The target was a glutaredoxin domain-containing protein from the alga Micromonas. Its binding site combined a short stretch of strand and its adjoining loops with the surrounding helices, presenting both hydrophobic and acidic side chains to the binder, a nanobody.

Target sequence: MTRLTGLVSGKIESNDVVVWAKSWCPYCDKVKALFQTMEVTHLAVDLDKFNEEKALVKVLTEMTGQRTVPNVFIGGAHVGGCDDTMALKESGELQRMLKDLGVSFKDDA

Starting nanobody sequence: QVQLQESGGGLVQAGGSLRLSCAASGSTEGILATGWYRQAPGKEREFVATIFRSGVTNYADSVKGRFTISRDNAKNTVYLQMNSLKPEDTAVYYCAVVERRRGGGGPIQRYWGQGTQVTVSS

Folding the sequences together gives this model.
Amino acid sequence: MTRLTGLVSGKIESNDVVVWAKSWCPYCDKVKALFQTMEVTHLAVDLDKFNEEKALVKVLTEMTGQRTVPNVFIGGAHVGGCDDTMALKESGELQRMLKDLGVSFKDDA
Amino acid sequence: QVQLQESGGGLVQAGGSLRLSCAASGSTEGILATGWYRQAPGKEREFVATIFRSGVTNYADSVKGRFTISRDNAKNTVYLQMNSLKPEDTAVYYCAVVERRRGGGGPIQRYWGQGTQVTVSS
């Protein structure tokens, strides 16, 4: 396991919600805003702030098949990108996943 | 604590099917989600599928429509039905459970099984 693989795996495994992002990405902003509005504790990691940005993207791509951001994990499970996350919210499945994990959230009902 | 036993791996021709089982024993009441992961030689461990306590499922894009995760609560067993198998599905498959210490107040913890080999010949 490389240092970067360990960093990525560690963050995914130790945090209820992880958003791998880039600081300039509007779709990343949309997902961050979703969790902020829901008052869900989440870890947002802006890959473009690391010198190793390309290597981190490669690790995530190998782990998930997804090259793009946002790249979202909940309870260690890969959820997908912005559209995937919003679909889970719209269907109520996001709220059920969070409830199952014991993660506090504000339901906008 | 929780002990996990995977089974159901083996050798199968492309286009074939296998069903993996992950039997949990011990203190299983704290399990929040169970997932399947796989690792091919020289590659990173890859997410495959998860099933949450409520029954919500999620799949990697590479397996959607071909793999189905399910759970039998009476047996404390989670299954991965793998259909239309391809050579690129060849890997060691691991199940992992997620639980939270202190009755939901602590950090999540993940526990891994020992793995079962799946080999898909062309």
């Amino acid at each position: 396991m490389t240092r970067l693989t360990g960093l990525v795996s560690g963050k995914i495994e130790s945090n209820d919600v992880v958003v791998w992002a880039k600081s300039w990405c509007p779709y990343c902003d949309k997902v961050k805003a979703l969790f902020q509005t829901m008052e869900v504790t989440h870890l947002a990691v802006d890959l473009d702030k690391f010198n190793e940005e390309k290597a981190l993207v490669k690790v995530l791509t190998e782990m998930t098949g997804q090259r793009t951001v946002p790249n979202v994990f909940i309870g260690g499970a890969h959820v997908g990108g912005c559209d995937d996350t919003m679909a889970l919210k719209e269907s109520g499945e996001l709220q059920r996943m969070l409830k199952d994990l014991g993660v506090s959230f504000k339901d906008d009902a | 604590q929780v002990q996990l036993q995977e089974s159901g791996g083996g050798l199968v021709q492309a286009g074939g099917s296998l069903r993996l089982s992950c039997a949990a024993s011990g203190s299983t009441e704290g399990i929040l989600a169970t997932g399947w992961y796989r690792q091919a030689p020289g590659k990173e461990r890859e997410f495959v599928a998860t099933i949450f306590r409520s029954g919500v499922t999620n799949y990697a894009d590479s397996v959607k429509g071909r793999f189905t995760i399910s759970r039998d609560n009476a047996k404390n067993t989670v299954y991965l039905q793998m259909n239309s198998l391809k050579p690129e599905d060849t890997a060691v498959y691991y199940c992992a459970v997620v639980e939270r210490r202190r009755g939901g107040g602590g950090p999540i913890q993940r526990y891994w099984g020992q793995g079962t080999q799946v080999t898909v010949s062309s």

Residues were numbered sequentially along each chain, without an antibody numbering scheme. All structures and effects on binding were computed by a structure prediction model, and none was measured.

At the outset, the nanobody's framework residues Tyr37 and Phe47 hydrogen-bonded to the target backbone at Gly76 and Met63, respectively. Its second binding loop, CDR2, lay against the target's Ala77 and the helix carrying Met97 and Asp100, while its third, CDR3, reached target Glu13 and Asp16. Each design was built from, and compared with, the best so far, called the current lead.

The first design changed leucine 32 to valine in CDR1, arginine 53 to serine in CDR2 and isoleucine 108 to arginine in CDR3. Leu32 had rested on target Leu101, Arg53 had grazed Asp100, and Ile108 had lain against Glu13 and Asp16. Together, the substitutions were predicted to be highly beneficial for binding, and all were kept. Val32 touched target Asp100 and Leu101, Ser53 hydrogen-bonded to Asp100, and Arg108 formed a salt bridge with Asp16 and a hydrogen bond to the Leu101 backbone. Binder Arg101 also took over from Arg100 in pairing with Asp16. Better matching of these acidic groups may have helped, but no single substitution could be credited.

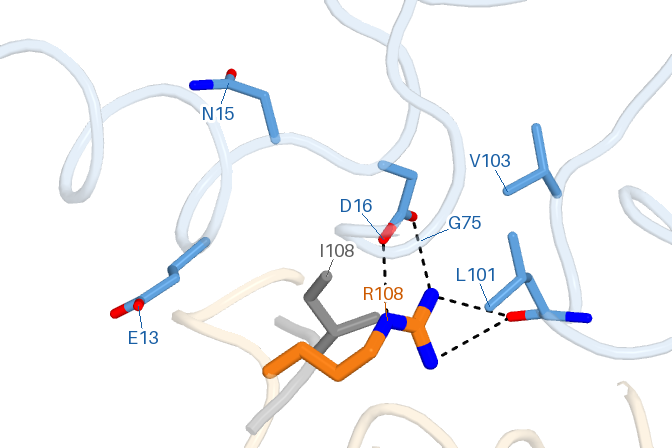
Isoleucine 108 to arginine near target Glu13, Asp16 and Leu101, with the old side chain gray, the new one orange and target residues blue. Each close-up shows one of several predicted models, with close polar atoms joined by dashes; the discussion ignores those that don't recur across predictions.

The next design changed arginine 110 to tryptophan in CDR3, where the arginine had leaned on target Glu13. This rendered the binder far more potent in the prediction, and it became the current lead. Trp110 hydrogen-bonded to the backbone of target Glu13 and covered Glu13, Gly75 and Gly76. Glycines leave the backbone exposed, which probably suited a broad, flat ring.

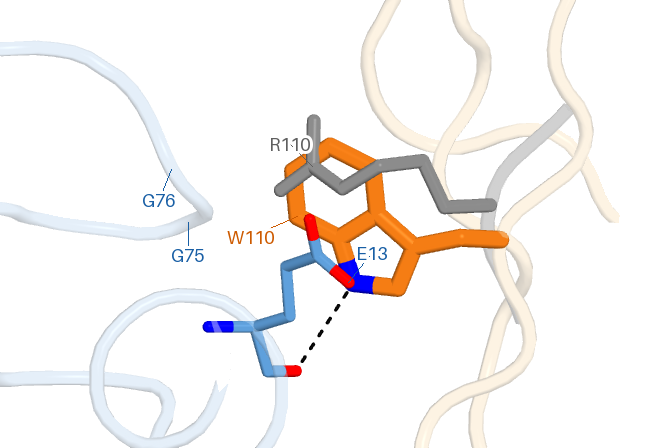
Arginine 110 to tryptophan beside target Glu13, Gly75 and Gly76.

Also in CDR3, arginine 102 to tyrosine replaced a residue with no consistent target contact. So edited, the binder was expected to bind much less strongly, and the lead was retained. The model could not place the variant reliably, a result the contacts did not explain.

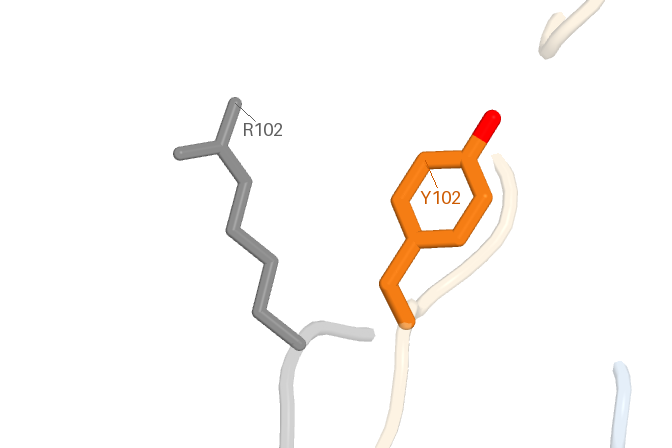
Arginine 102 to tyrosine, with no target residue near enough to show.

Another design combined valine 32 to histidine, serine 53 to aspartate and arginine 108 to threonine. The old residues had engaged target Asp100, Leu101 and Asp16. Relative to the current lead, predicted affinity fell sharply, and the binding mode became uncertain. Adding a negative charge and removing a positive one may have been costly on this acidic surface, although the effects could not be separated.

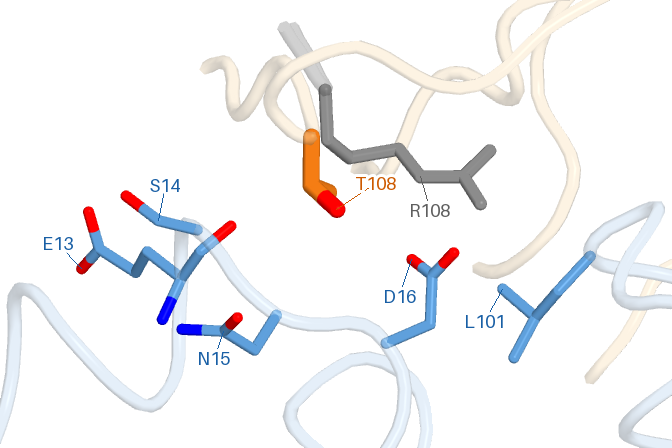
Arginine 108 to threonine, overlaid on the earlier pose near target Glu13, Asp16 and Leu101.

Phenylalanine 52 to arginine altered a CDR2 residue nestled among target Ala77, Met97, Asp100 and Leu101. The substitution was predicted to be severely detrimental, and no dependable complex emerged. A charged, flexible chain was presumably a poor replacement for a ring on this largely hydrophobic patch.

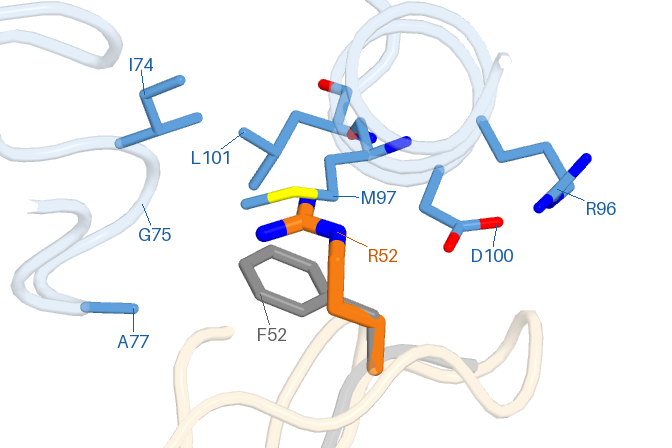
Phenylalanine 52 to arginine, overlaid on the earlier pose near target Ala77, Met97, Asp100 and Leu101.

Arginine 108 to isoleucine restored the starting residue in place of one bonded to target Asp16 and Leu101. It rendered the binder much less potent in the model, with no settled orientation. Losing those bonds without compensation may have been responsible, suggesting that Arg108 had contributed to the first design's gain.

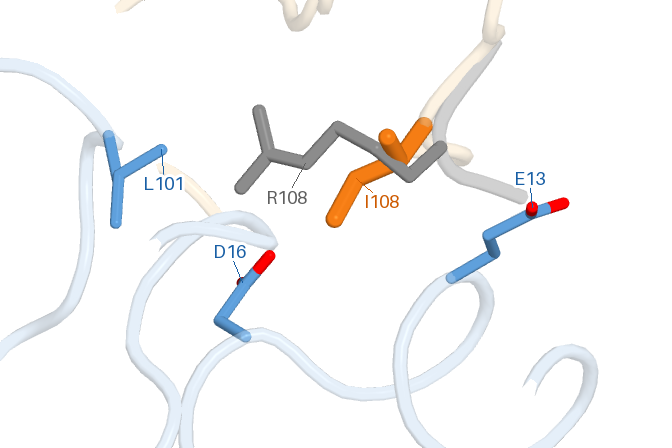
Arginine 108 to isoleucine, overlaid on the earlier pose near target Glu13, Asp16 and Leu101.

Asparagine 58 to leucine changed a CDR2 residue that touched target Ala77 and had lost its original hydrogen bond to the His78 backbone. The edited binder was predicted to bind more strongly and became the current lead. Leu58 reached target Val79, Leu88 and Met97, a nonpolar cluster that probably favored a hydrocarbon side chain over an amide.

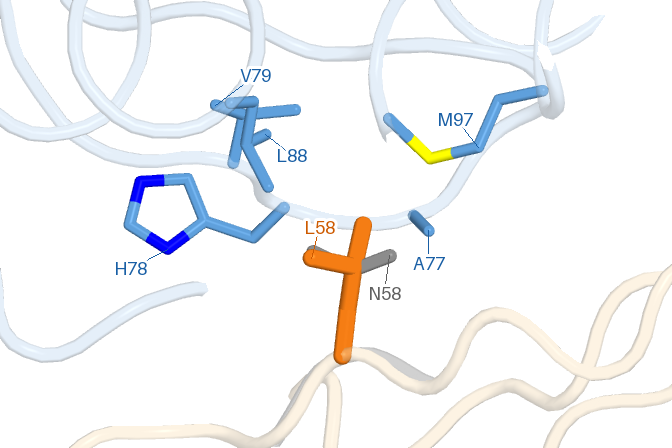
Asparagine 58 to leucine beside target Ala77, Val79, Leu88 and Met97.

Phenylalanine 52 to isoleucine placed a branched side chain where the ring had met target Ala77, Met97, Asp100 and Leu101. Against the current lead, it greatly lowered predicted affinity and left the complex ill defined. Hydrophobicity alone was apparently insufficient here.

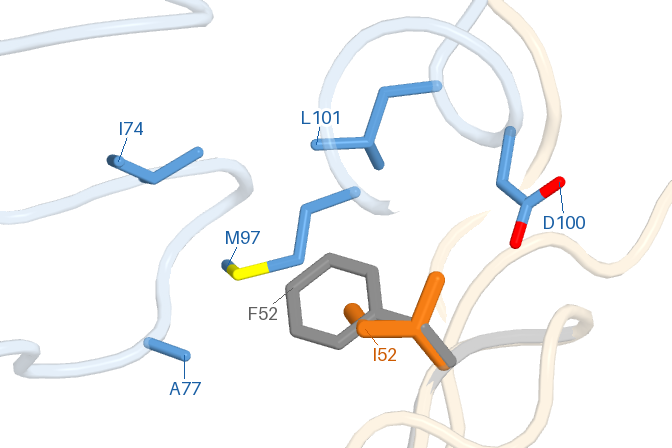
Phenylalanine 52 to isoleucine near target Ala77, Met97, Asp100 and Leu101.

The following design changed phenylalanine 52 to glycine, leucine 58 to proline and arginine 101 to leucine. The first two had shared the surface around target Met97, and the third had paired with Asp16. The combination was predicted to be very detrimental, and no reliable placement was found. Removing the ring might have sufficed, but proline could also have distorted the binder's backbone.

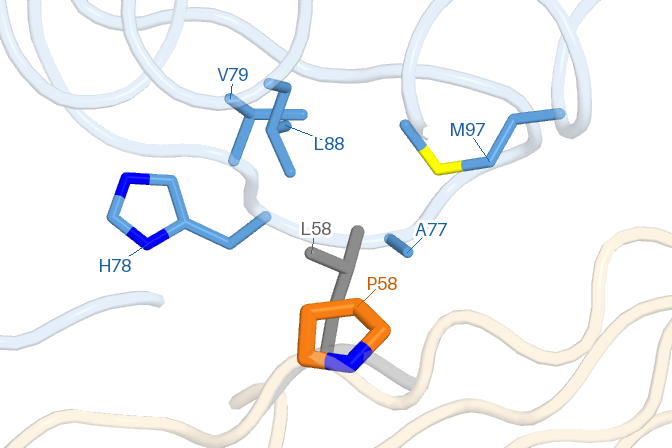
Leucine 58 to proline, overlaid on the earlier pose near target Val79, Leu88 and Met97.

Serine 54 to aspartate altered a CDR2 residue that hydrogen-bonded to target Asp100 through both side chain and backbone. It rendered the binder far less potent in the prediction, without a trustworthy pose. A hydrogen-bond donor had become a carboxylate facing another carboxylate, so repulsion was the likely cause.

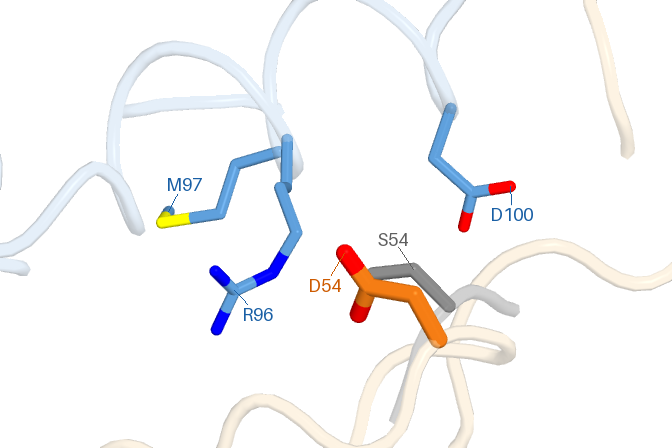
Serine 54 to aspartate near target Arg96, Met97 and Asp100.

Arginine 108 to tyrosine put a ring in place of the side chain linking target Asp16 and Leu101. This binder was expected to bind much less strongly. Tyr108 hydrogen-bonded to target Asp16 and the Glu13 backbone and lay across Gly75 and Gly76, but the nanobody shifted. Its Tyr37 and Glu44 lost their hydrogen bonds to target Gly76 and Thr5, so the new contacts seemed to come at the expense of the wider fit.

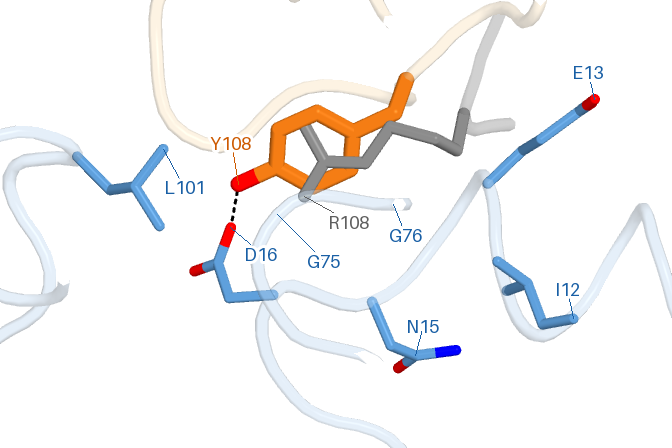
Arginine 108 to tyrosine near target Glu13, Asp16, Gly75 and Gly76, with the old binder overlaid on the new pose.

Arginine 108 to leucine replaced the same link to target Asp16 and Leu101 with an aliphatic chain. Predicted affinity stayed near baseline, and the lead kept its arginine. Leu108 only brushed the target, but binder Arg100 regained its salt bridge with Asp16 and may have compensated. A charge at 108 was therefore not indispensable, though the contacts did not reveal why leucine and isoleucine had fared so differently.

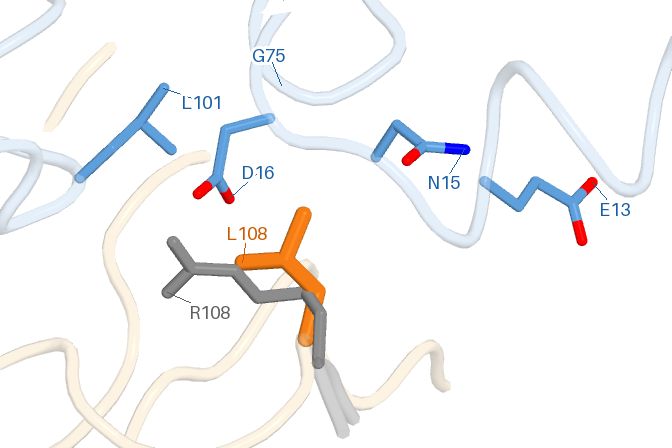
Arginine 108 to leucine near target Glu13, Asp16 and Leu101.

A further design changed threonine 50 to isoleucine, valine 56 to lysine and arginine 108 to methionine. In CDR2, Thr50 had touched target Ala77 and Val56 had met Glu93, Arg96 and Met97, while Arg108 had held Asp16 and Leu101. The set was predicted to be strongly detrimental, and its docking was uncertain. Crowding at Ala77 or a lysine beside Arg96 might have contributed, but neither was tested alone.

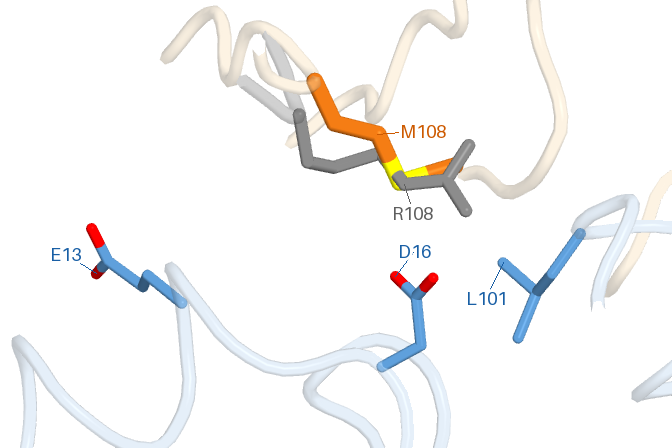
Arginine 108 to methionine, overlaid on the earlier pose near target Glu13, Asp16 and Leu101.

Arginine 101 to tyrosine changed the other CDR3 residue paired with target Asp16. It rendered the binder neither clearly more nor less potent in the model and was not adopted. Tyr101 lay against Asp16 and hydrogen-bonded to it, which apparently sufficed while binder Arg108 remained.

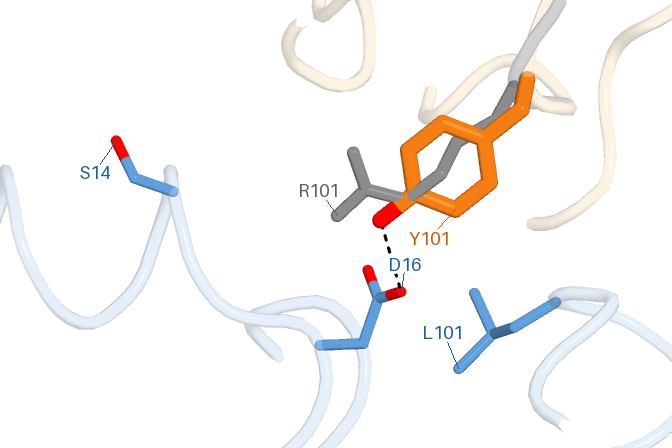
Arginine 101 to tyrosine near target Ser14, Asp16 and Leu101.

Phenylalanine 52 to arginine was tried again, now with binder Leu58 present and the ring still seated by target Ala77, Met97, Asp100 and Leu101. The binder was predicted to bind far less strongly and could not be positioned with confidence. The added hydrophobic contact nearby evidently did not make up for the ring.

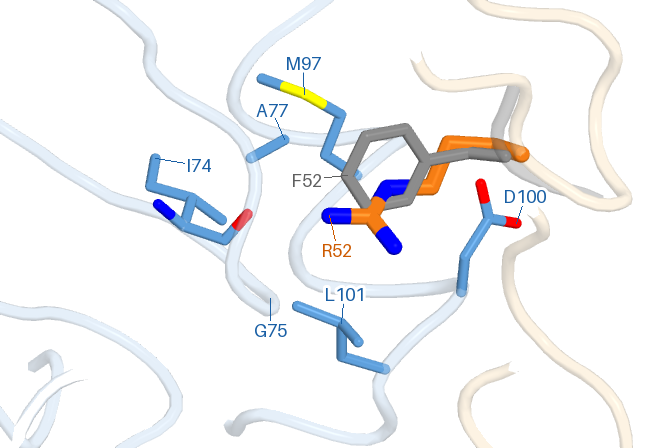
Phenylalanine 52 to arginine, overlaid on the earlier pose near target Ile74, Ala77, Met97 and Leu101.

Phenylalanine 52 to leucine offered that same patch around target Met97 a smaller nonpolar residue. Compared with the current lead, computed affinity dropped steeply, and the pose was unreliable. As with isoleucine, the result suggested a need for the ring's size and flatness.

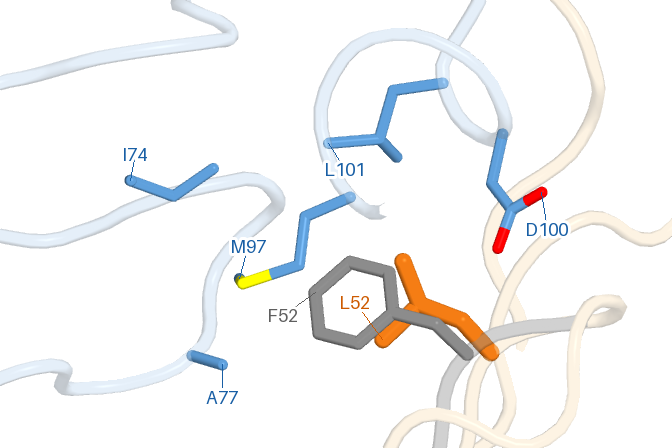
Phenylalanine 52 to leucine near target Ala77, Met97, Asp100 and Leu101.

Serine 53 to threonine added a methyl group to a residue hydrogen-bonded to target Asp100. It was predicted to be roughly neutral for binding, and serine was retained. Thr53 made only glancing contact with Asp100, implying that the bond had contributed little.

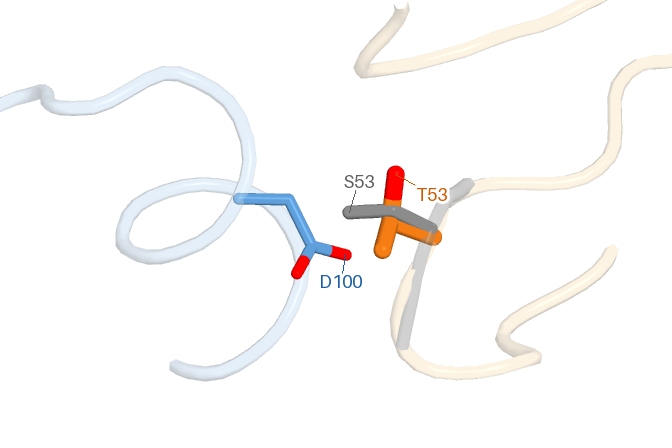
Serine 53 to threonine beside target Asp100.

Phenylalanine 52 to tryptophan was combined with leucine 58 to tryptophan and arginine 101 to asparagine. The old residues had covered the patch around target Met97 and paired with Asp16. These substitutions rendered the binder much less potent in the prediction, with no convincing arrangement on the target. Two bulky rings may have overfilled the patch, although the cause was not isolated.

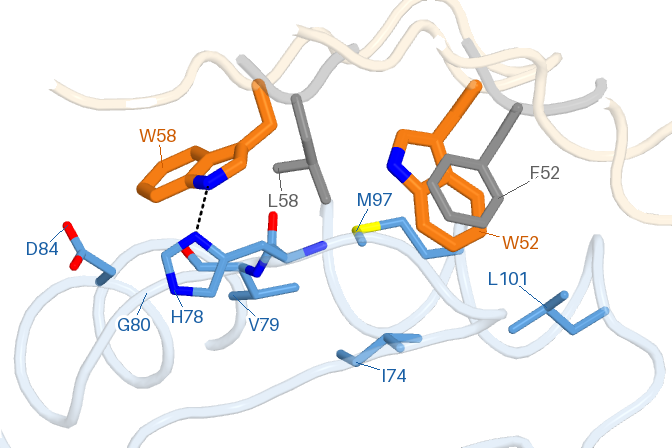
Phenylalanine 52 to tryptophan and leucine 58 to tryptophan, overlaid near target Ile74, Val79, Met97 and Leu101.

Serine 53 to arginine returned the starting residue to the position hydrogen-bonded to target Asp100. The binder was expected to bind about as strongly, and the lead stood. Arg53 merely skimmed Asp100, again suggesting a tolerant position and a minor role for serine in the first design's gain.

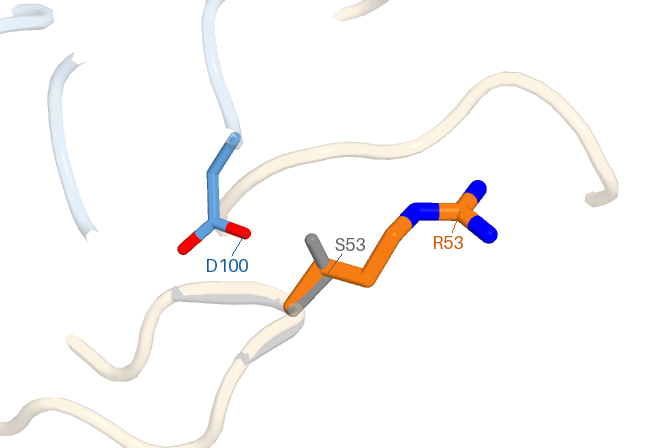
Serine 53 to arginine beside target Asp100.

The best design overall carried leucine 32 to valine, arginine 53 to serine, asparagine 58 to leucine, isoleucine 108 to arginine and arginine 110 to tryptophan. It was predicted to bind far better than the starting nanobody, with a confidently modelled interface.

Final nanobody sequence: QVQLQESGGGLVQAGGSLRLSCAASGSTEGIVATGWYRQAPGKEREFVATIFSSGVTLYADSVKGRFTISRDNAKNTVYLQMNSLKPEDTAVYYCAVVERRRGGGGPRQWYWGQGTQVTVSS

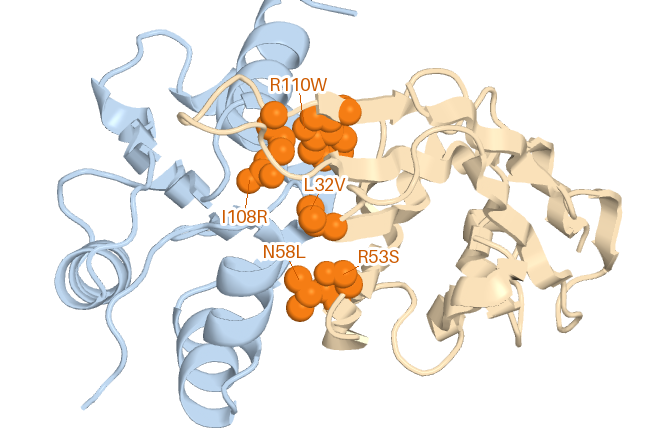
The final complex, with the target pale blue, the binder pale orange and side chains that differ from the start as orange spheres.

The predictions favored a closely fitted hydrophobic center, with binder Phe52 over target Ala77, Met97 and Leu101, and Leu58 against Val79, Leu88 and Met97. They also favored a broad ring at binder position 110 over target Gly75 and Gly76, and a small hydrogen-bond donor at 54 facing Asp100. Target Asp16 was best served by CDR3 arginines or a hydrogen-bonding alternative: tyrosine was tolerated at 101, and leucine at 108 when Arg100 stepped in. Position 53 accepted serine, threonine or arginine. The predictions argued against replacing Phe52, placing an acid beside target Asp100, introducing isoleucine or tyrosine at 108 in the improved binder, or disturbing the framework's hydrogen bonds. They also disfavored tyrosine at 102, even though the arginine there made no lasting contact with the target.